User: The site on FAM136A is helical, with greasy side chains interspersed among amides and charges. How can a nanobody cover the former without stranding the latter?

Target: MAEEQQNRLQNAIDTMVKSLERDNIRKMQGKMFRCSAQCCEDNGASMQQVHHCIERCHTPLAQAQSLVTNELERFQNRLARCTMHCNDKAKDSFDSGSKEAQVKAQLEGCVIKCAEEHMNLIPSMTKKLKDALAQADK

Starting nanobody: DVQLVESGGGLVQPGGSLRLSCAASESISNFAVLAWYRQGPGEQRELVAVITGDILIKYADSVKGRFTISRDNAKNMVYLLMSNLRPEDTAVYYCNRGYFGPWGQGTQVTVSS

Predicted starting complex, target first:
């Protein structure tokens, strides 16, 4: 029950990340390589000028890497806090004398709710990331 | 369901190196996010390294320059190469495909001071 919802959330995140890679990051990586290749075609440039040119080509992809990894870390931390709160509430119920079966059901329902709430965030998070990646690709 | 099994931990001296391995029961080629976490005694589990796809890699500040995450999709393996180990790196290390459980048993790394 809770494990199934956790796996569904995990698969949804994998799908989102694969979409971001295919539709946005891969295109940026291709632009970076073409940009870098053009830097090498100027036979009049010094070695230092070529290296600096190539470094500038990498900046948009480096920014994209930070955007995606930071947002995924924030999502993970939010989800971890939600499930930790569930564990705290279950411990309080157990310490207050609730039956073990009732405590387990309460914990499972709470964790399922965490997973469902975070599943609902994925469409808006995907749009925010795609918009931010498009902006960085300029 | 996919099982991820950690191995390669052990006792090492400060400054030493270890390579942790994570074996998957199914193909990881479709897993967009793979990560290593660690949990020290009495501490919360913390992210150590994450690899997203083949090119997005992030490390915790405490391990940057010392640890390297990689994946081998053909072998269904995730690795964490740890070098210049410190006593503060003592923890149980876990690999995971995402943000929450279930967690495996992990692999113990102990760096003796």
């Amino acid at each position: 029950m809770a494990e199934e919802q956790q796996n569904r959330l995990q698969n949804a995140i994998d799908t989102m990340v694969k979409s971001l890679e295919r539709d946005n990051i891969r295109k940026m990586q291709g632009k970076m390589f073409r940009c870098s290749a053009q830097c090498c075609e100027d036979n009049g440039a010094s070695m230092q000028q070529v290296h600096h040119c190539i470094e500038r080509c990498h900046t948009p992809l480096a920014q994209a890497q930070s955007l995606v990894t930071n947002e995924l870390e924030r999502f993970q931390n939010r989800l971890a806090r939600c499930t930790m709160h569930c564990n705290d509430k279950a411990k309080d119920s157990f310490d207050s004398g609730s039956k073990e079966a009732q405590v387990k059901a309460q914990l499972e329902g709470c964790v399922i709710k965490c997973a469902e709430e975070h599943m609902n965030l994925i469409p808006s998070m995907t749009k925010k990331l795609k918009d931010a990646l498009a902006q960085a690709d300029k | 369901d996919v099982q991820l099994v950690e191995s390669g931990g052990g006792l090492v001296q400060p400054g030493g190196s270890l390579r942790l391995s994570c074996a998957a029961s199914e193909s990881i080629s479709n897993f967009a996010v793979l990560a290593w976490y660690r949990q020290g005694p009495g501490e919360q589990r913390e992210l150590v390294a994450v690899i997203t796809g083949d090119i997005l890699i992030k490390y915790a500040d405490s391990v940057k320059g010392r640890f390297t995450i990689s994946r081998d999709n053909a072998k269904n393996m995730v690795y964490l190469l740890m070098s210049n180990l410190r006593p503060e790196d003592t923890a149980v290390y876990y690999c995971n495909r995402g943000y929450f459980g279930p967690w495996g048993q992990g692999t113990q790394v102990t760096v003796s001071s």

Model: It needs close nonpolar contact, plus partners for the polar groups it buries. All structures and binding effects here are predictions, not laboratory measurements. Numbering is sequential along each chain, and each step mutates the incumbent, the best design so far.

User: What does V33T/T52I/D54E do to affinity?

Model: Predicted affinity holds steady. The starting nanobody has no reliable placement. In the variant, Ile52 meets target Val17, Thr33 grazes target Asp14 and Val17, and Glu54 finds no lasting partner. The start remains the incumbent.

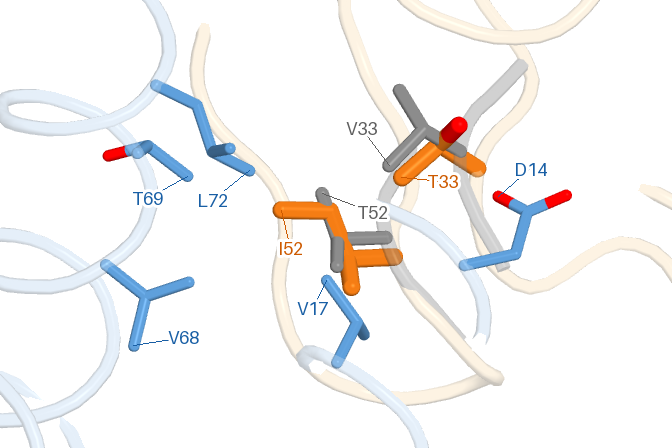
T52I/V33T near target Asp14, Val17 and Leu72, with old side chains gray, new ones orange and target residues blue. Dashes in these pictures mark polar contacts in a single prediction; a bond that most other predictions lack is treated as absent in the text.

User: Does G98L bind better or worse?

Model: Better, in the prediction. Glycine has no side chain, whereas Leu98 in CDR3 lies against target Gln10 and Gln76, probably anchoring the loop on their hydrocarbon stems. Leu98 is carried forward.

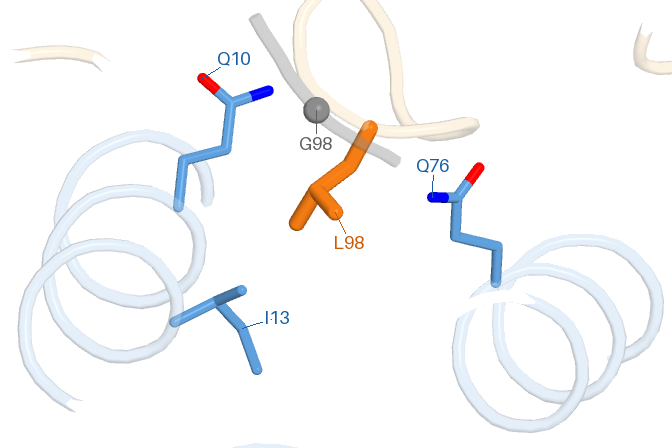
G98L beside target Gln10, Ile13 and Gln76.

User: What would you expect from T52I/I55E?

Model: Expect stronger binding, probably. In CDR2, Ile52 keeps threonine's contact with target Leu72 but drops Val17. Glu55 gives up a glancing touch on target Gln65, and binder Tyr99 leaves target Met84. These contacts don't explain the gain. Both mutations are kept.

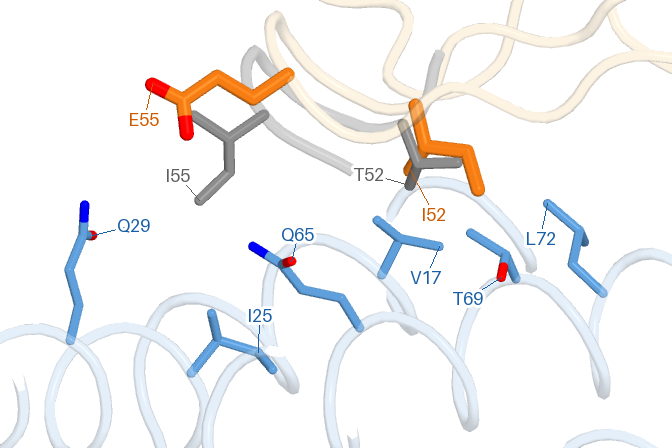
T52I/I55E near target Val17, Gln65 and Leu72.

User: What verdict would you give N30R?

Model: Very unfavourable; predicted binding falls sharply. Asn30 in CDR1 has a backbone hydrogen bond with target Lys18, but with arginine the nanobody cannot be placed reliably. A long, charged side chain may unsettle this loop. Asn30 stays.

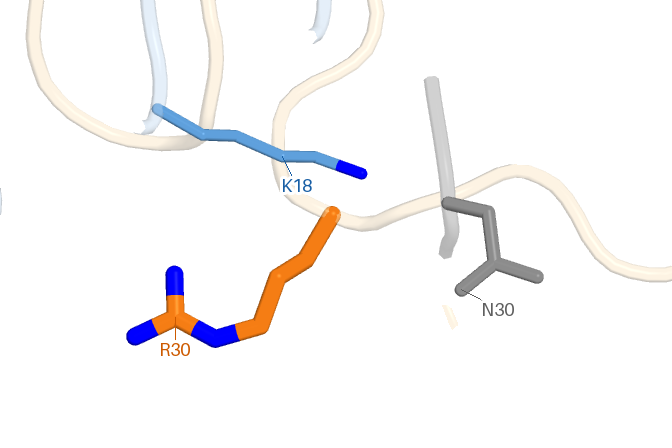
N30R laid onto the earlier pose beside target Lys18.

User: How does I52W/P102Y affect affinity?

Model: It lowers predicted affinity. Trp52 reaches beyond target Leu72 to Val17, Val68 and Thr69, but Tyr102 loses proline's contact with target Glu3. Backbone hydrogen bonds from binder Val33 to target Asp14 and binder Tyr99 to target Gln76 also disappear. Wider local coverage may cost fit elsewhere, and the incumbent stands.

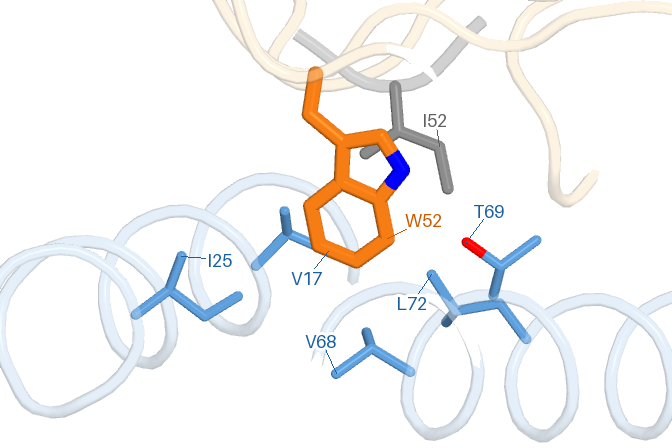
I52W among target Val17, Val68, Thr69 and Leu72.

User: Is L56E/L98M/F100L worth ordering?

Model: Its predicted binding is far worse, with no dependable pose. In the incumbent, Leu56 rests on target Gln65 and Thr69, Leu98 on Leu9, Gln10, Ile13 and Gln76, and Phe100 on a patch including Leu79 and Val111. Charging one nonpolar contact while reshaping the others may be too disruptive, though no mutation can be singled out. None is kept.

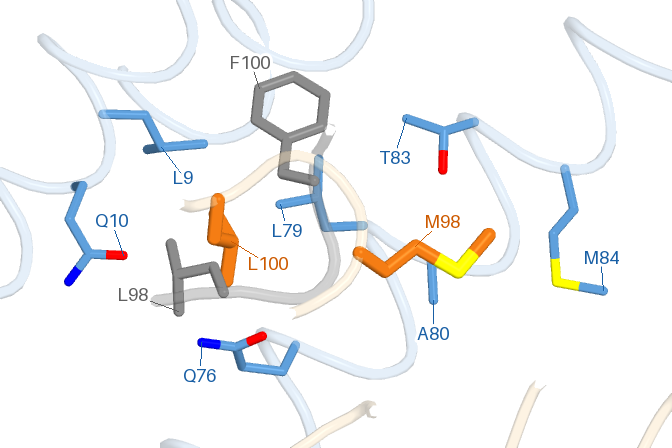
F100L/L98M near target Leu9, Gln10, Gln76 and Leu79.

User: What should I expect with D54R/F100I?

Model: Expect tighter binding. Ile100 retains target Gln6, Leu79, Val111 and Ala115, trading Leu9 and Thr83 for Gln10. Binder Tyr99 regains target Met84, while Leu98 leaves target Gln76. Position 54 has no stable contact before or after. The smaller isoleucine may let CDR3 settle differently, but its effect isn't isolated. Both are carried forward.

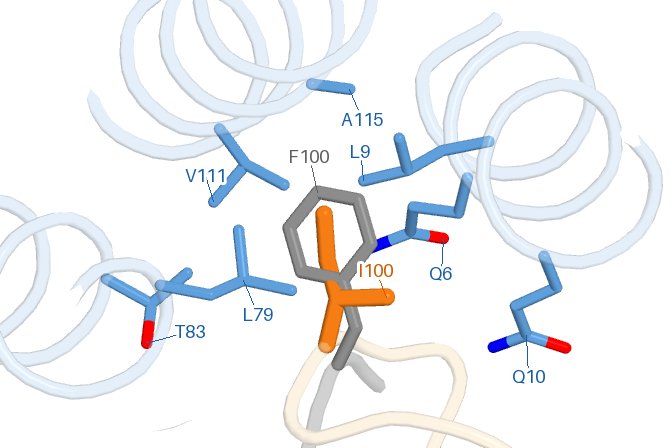
F100I among target Gln6, Gln10, Leu79 and Val111.

User: Your verdict on I52H/Y99S/I100R?

Model: Strongly unfavourable in the prediction, which yields no trustworthy pose. Ile52 had covered target Leu72, Tyr99 target Ala80 and Met84, and Ile100 the patch around target Leu79. All become more polar together, so the cause is unresolved. The incumbent holds.

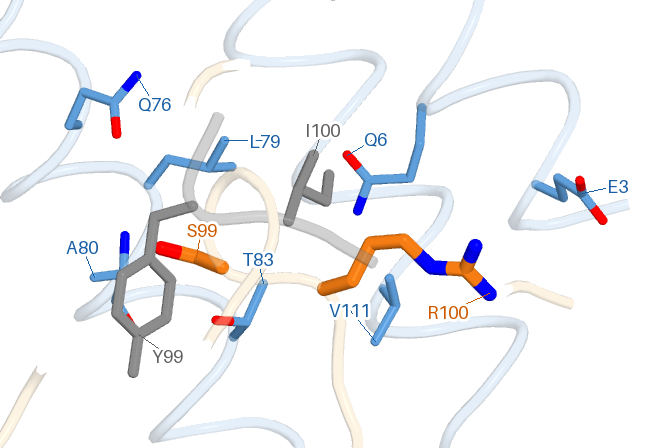
I100R/Y99S near target Gln6, Gln76, Leu79 and Ala80.

User: What does F31R/R97S/Y99V do?

Model: It greatly lowers predicted affinity. Ser97 loses arginine's salt bridge to target Asp14 and hydrogen bond to Asn11, although Arg31 picks up both. Val99 touches target Leu79 and Ala80 but loses Met84 and the backbone bond to Gln76. Supplying the charge from another loop apparently cannot rescue this combination, which is dropped.

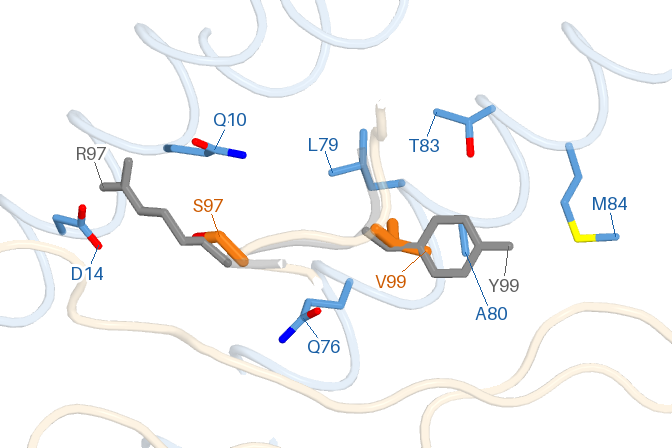
Y99V/R97S near target Gln10, Asp14, Leu79 and Ala80.

User: Is N30E/L56M better or worse?

Model: Worse; predicted binding drops. Glu30 loses the backbone bond to target Lys18, despite their opposite charges, and Met56 keeps target Gln65 and Val68 but not Thr69. Binder Phe31 gains contacts while Ala32 loses its backbone bond to target Asp14, suggesting a rearranged CDR1. Neither mutation is kept.

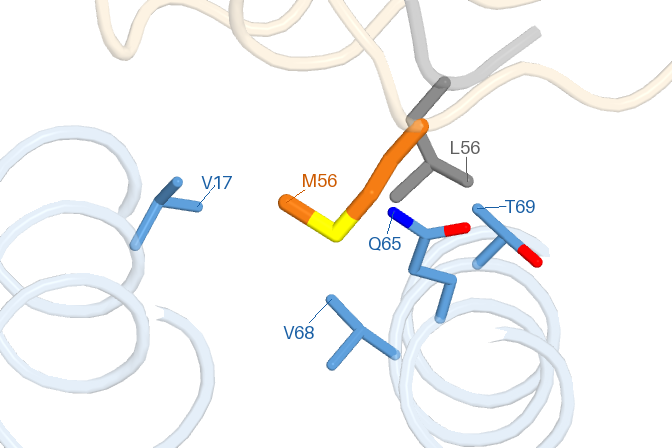
L56M beside target Gln65, Val68 and Thr69.

User: What would you expect from Y99H/I100R/G101M?

Model: Stronger binding is expected. His99 gives up target Met84 and the Gln76 backbone bond, but sits on Leu79, Ala80 and Thr83, hydrogen-bonding to the last. Arg100 leaves the greasy patch and hydrogen-bonds to target Asn7. Met101, replacing a barely engaged glycine, covers target Thr83 and makes a backbone bond to Gln6. CDR3 seems to match the polar groups better, though the credit cannot be divided. This becomes the incumbent.

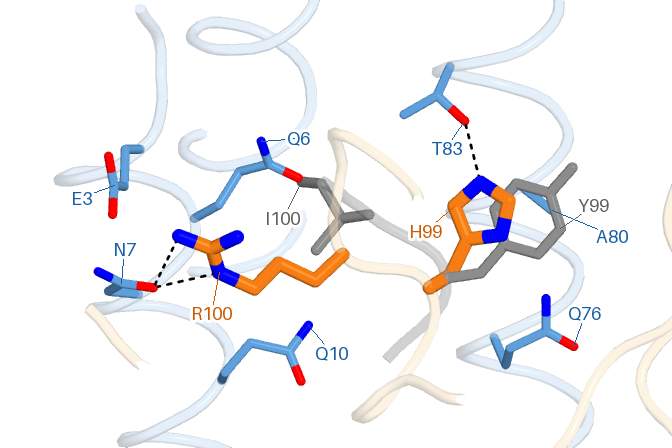
I100R/Y99H near target Gln6, Asn7, Ala80 and Thr83.

User: How would you judge N30E/I52H/L56M?

Model: Very unfavourable; modelled binding plunges and the pose shifts. Glu30 loses target Lys18, while His52 and Met56 merely brush target Thr69, abandoning Val17, Leu72 and Val68. Losing that nonpolar cover plausibly contributes. The incumbent stays.

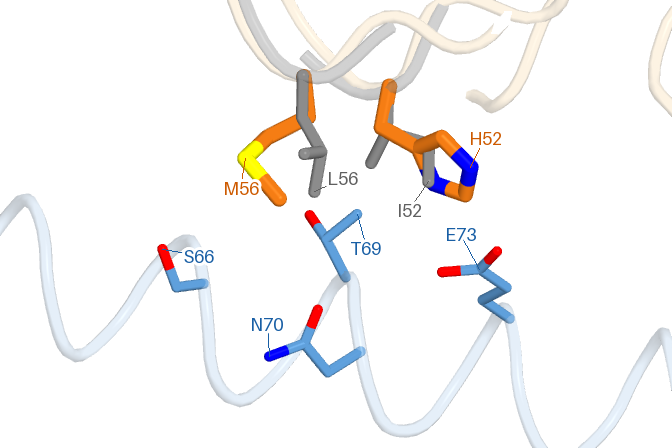
L56M/I52H near target Thr69, Asn70 and Glu73, with the old binder laid onto the new pose.

User: What does I52H alone do to affinity?

Model: It cuts predicted affinity sharply, leaving no reliable placement. Ile52 lies on target Val17 and Leu72, which offer a polar imidazole no side-chain hydrogen bonds. That likely mismatch could also account for the earlier losses involving His52. Isoleucine stays.

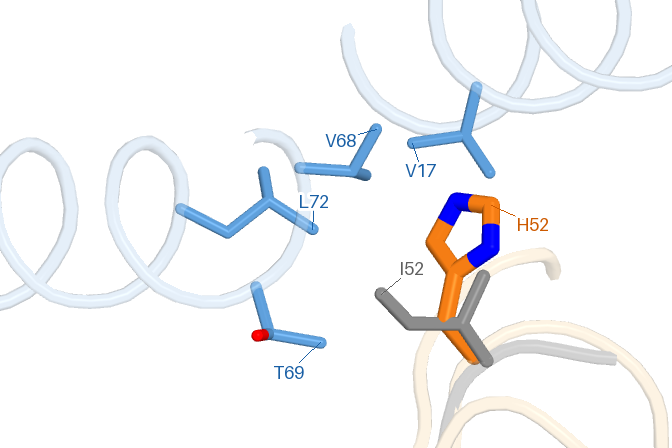
I52H laid onto the earlier pose near target Val17 and Leu72.

User: Does V33R/I52H bind better or worse?

Model: Much worse, by prediction. The pose moves, and Arg33 lies against target Gln76, forfeiting valine's backbone bond to Asp14. His52 keeps target Leu72 but loses Val17. Since I52H is damaging alone, arginine's own effect is unclear. Neither is adopted.

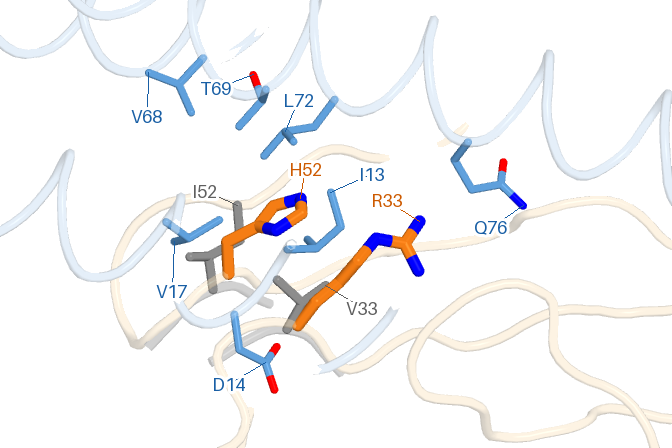
I52H/V33R near target Asp14, Val17, Leu72 and Gln76.

User: And what do you expect from L98G/R100F/M101G?

Model: Expect far weaker binding, with no credible pose. Restoring these starting residues removes Leu98's packing on target Ile13 and Gln76, Arg100's bond to target Asn7 and Met101's cover of target Thr83. The glycines may also loosen CDR3. The incumbent is retained.

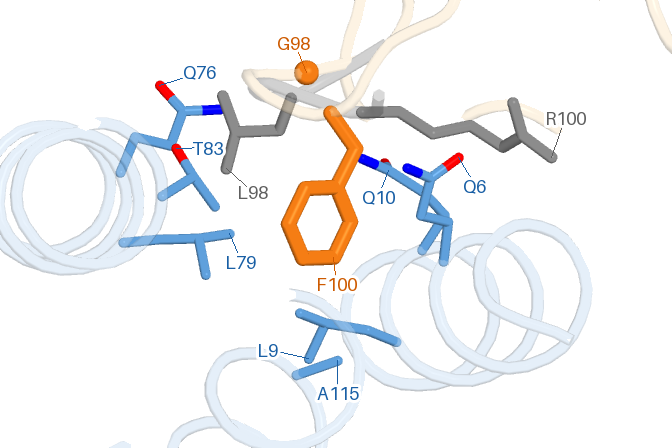
R100F/L98G near target Gln6, Gln10, Gln76 and Leu79.

User: Which design is best overall, and what does this target want?

Model: The best carries T52I/D54R/I55E/G98L/Y99H/F100R/G101M, with a confidently modelled interface and far better predicted binding than the start.

Final nanobody: DVQLVESGGGLVQPGGSLRLSCAASESISNFAVLAWYRQGPGEQRELVAVIIGRELIKYADSVKGRFTISRDNAKNMVYLLMSNLRPEDTAVYYCNRLHRMPWGQGTQVTVSS

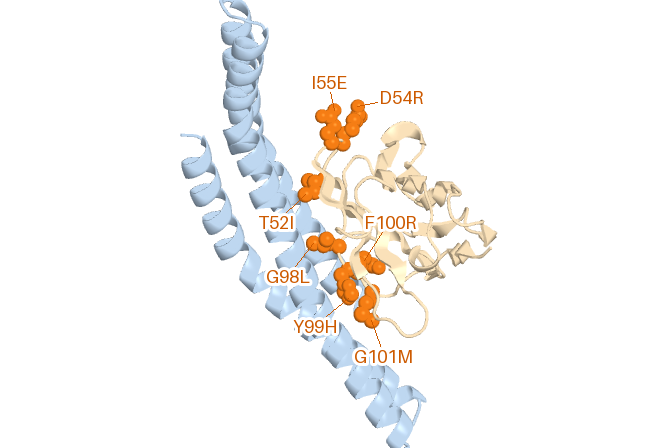
The final complex, target pale blue and binder pale orange, with side chains that differ from the start as orange spheres.

The predictions favor aliphatic binder residues at the packing sites: Ile52 on target Val17 and Leu72, Leu56 on Val68 and Thr69, and Leu98 on Ile13 and Gln76. Binder His99, Arg100 and Met101 are favored as a group, combining packing with hydrogen bonds to target Thr83, Asn7 and Gln6.

Positive binder side chains meet the target's acids, Arg97 pairing with Asp14 and Lys58 with Glu73, while binder Asn30, Ala32 and Val33 hold target Lys18 and Asp14 through backbone bonds. Binder positions 54 and 55 make no steady contact.

The predictions argue most directly against histidine at binder position 52, arginine at 30 and glycine at 98. They also disfavor combinations that gain local contacts while sacrificing CDR1's backbone bonds.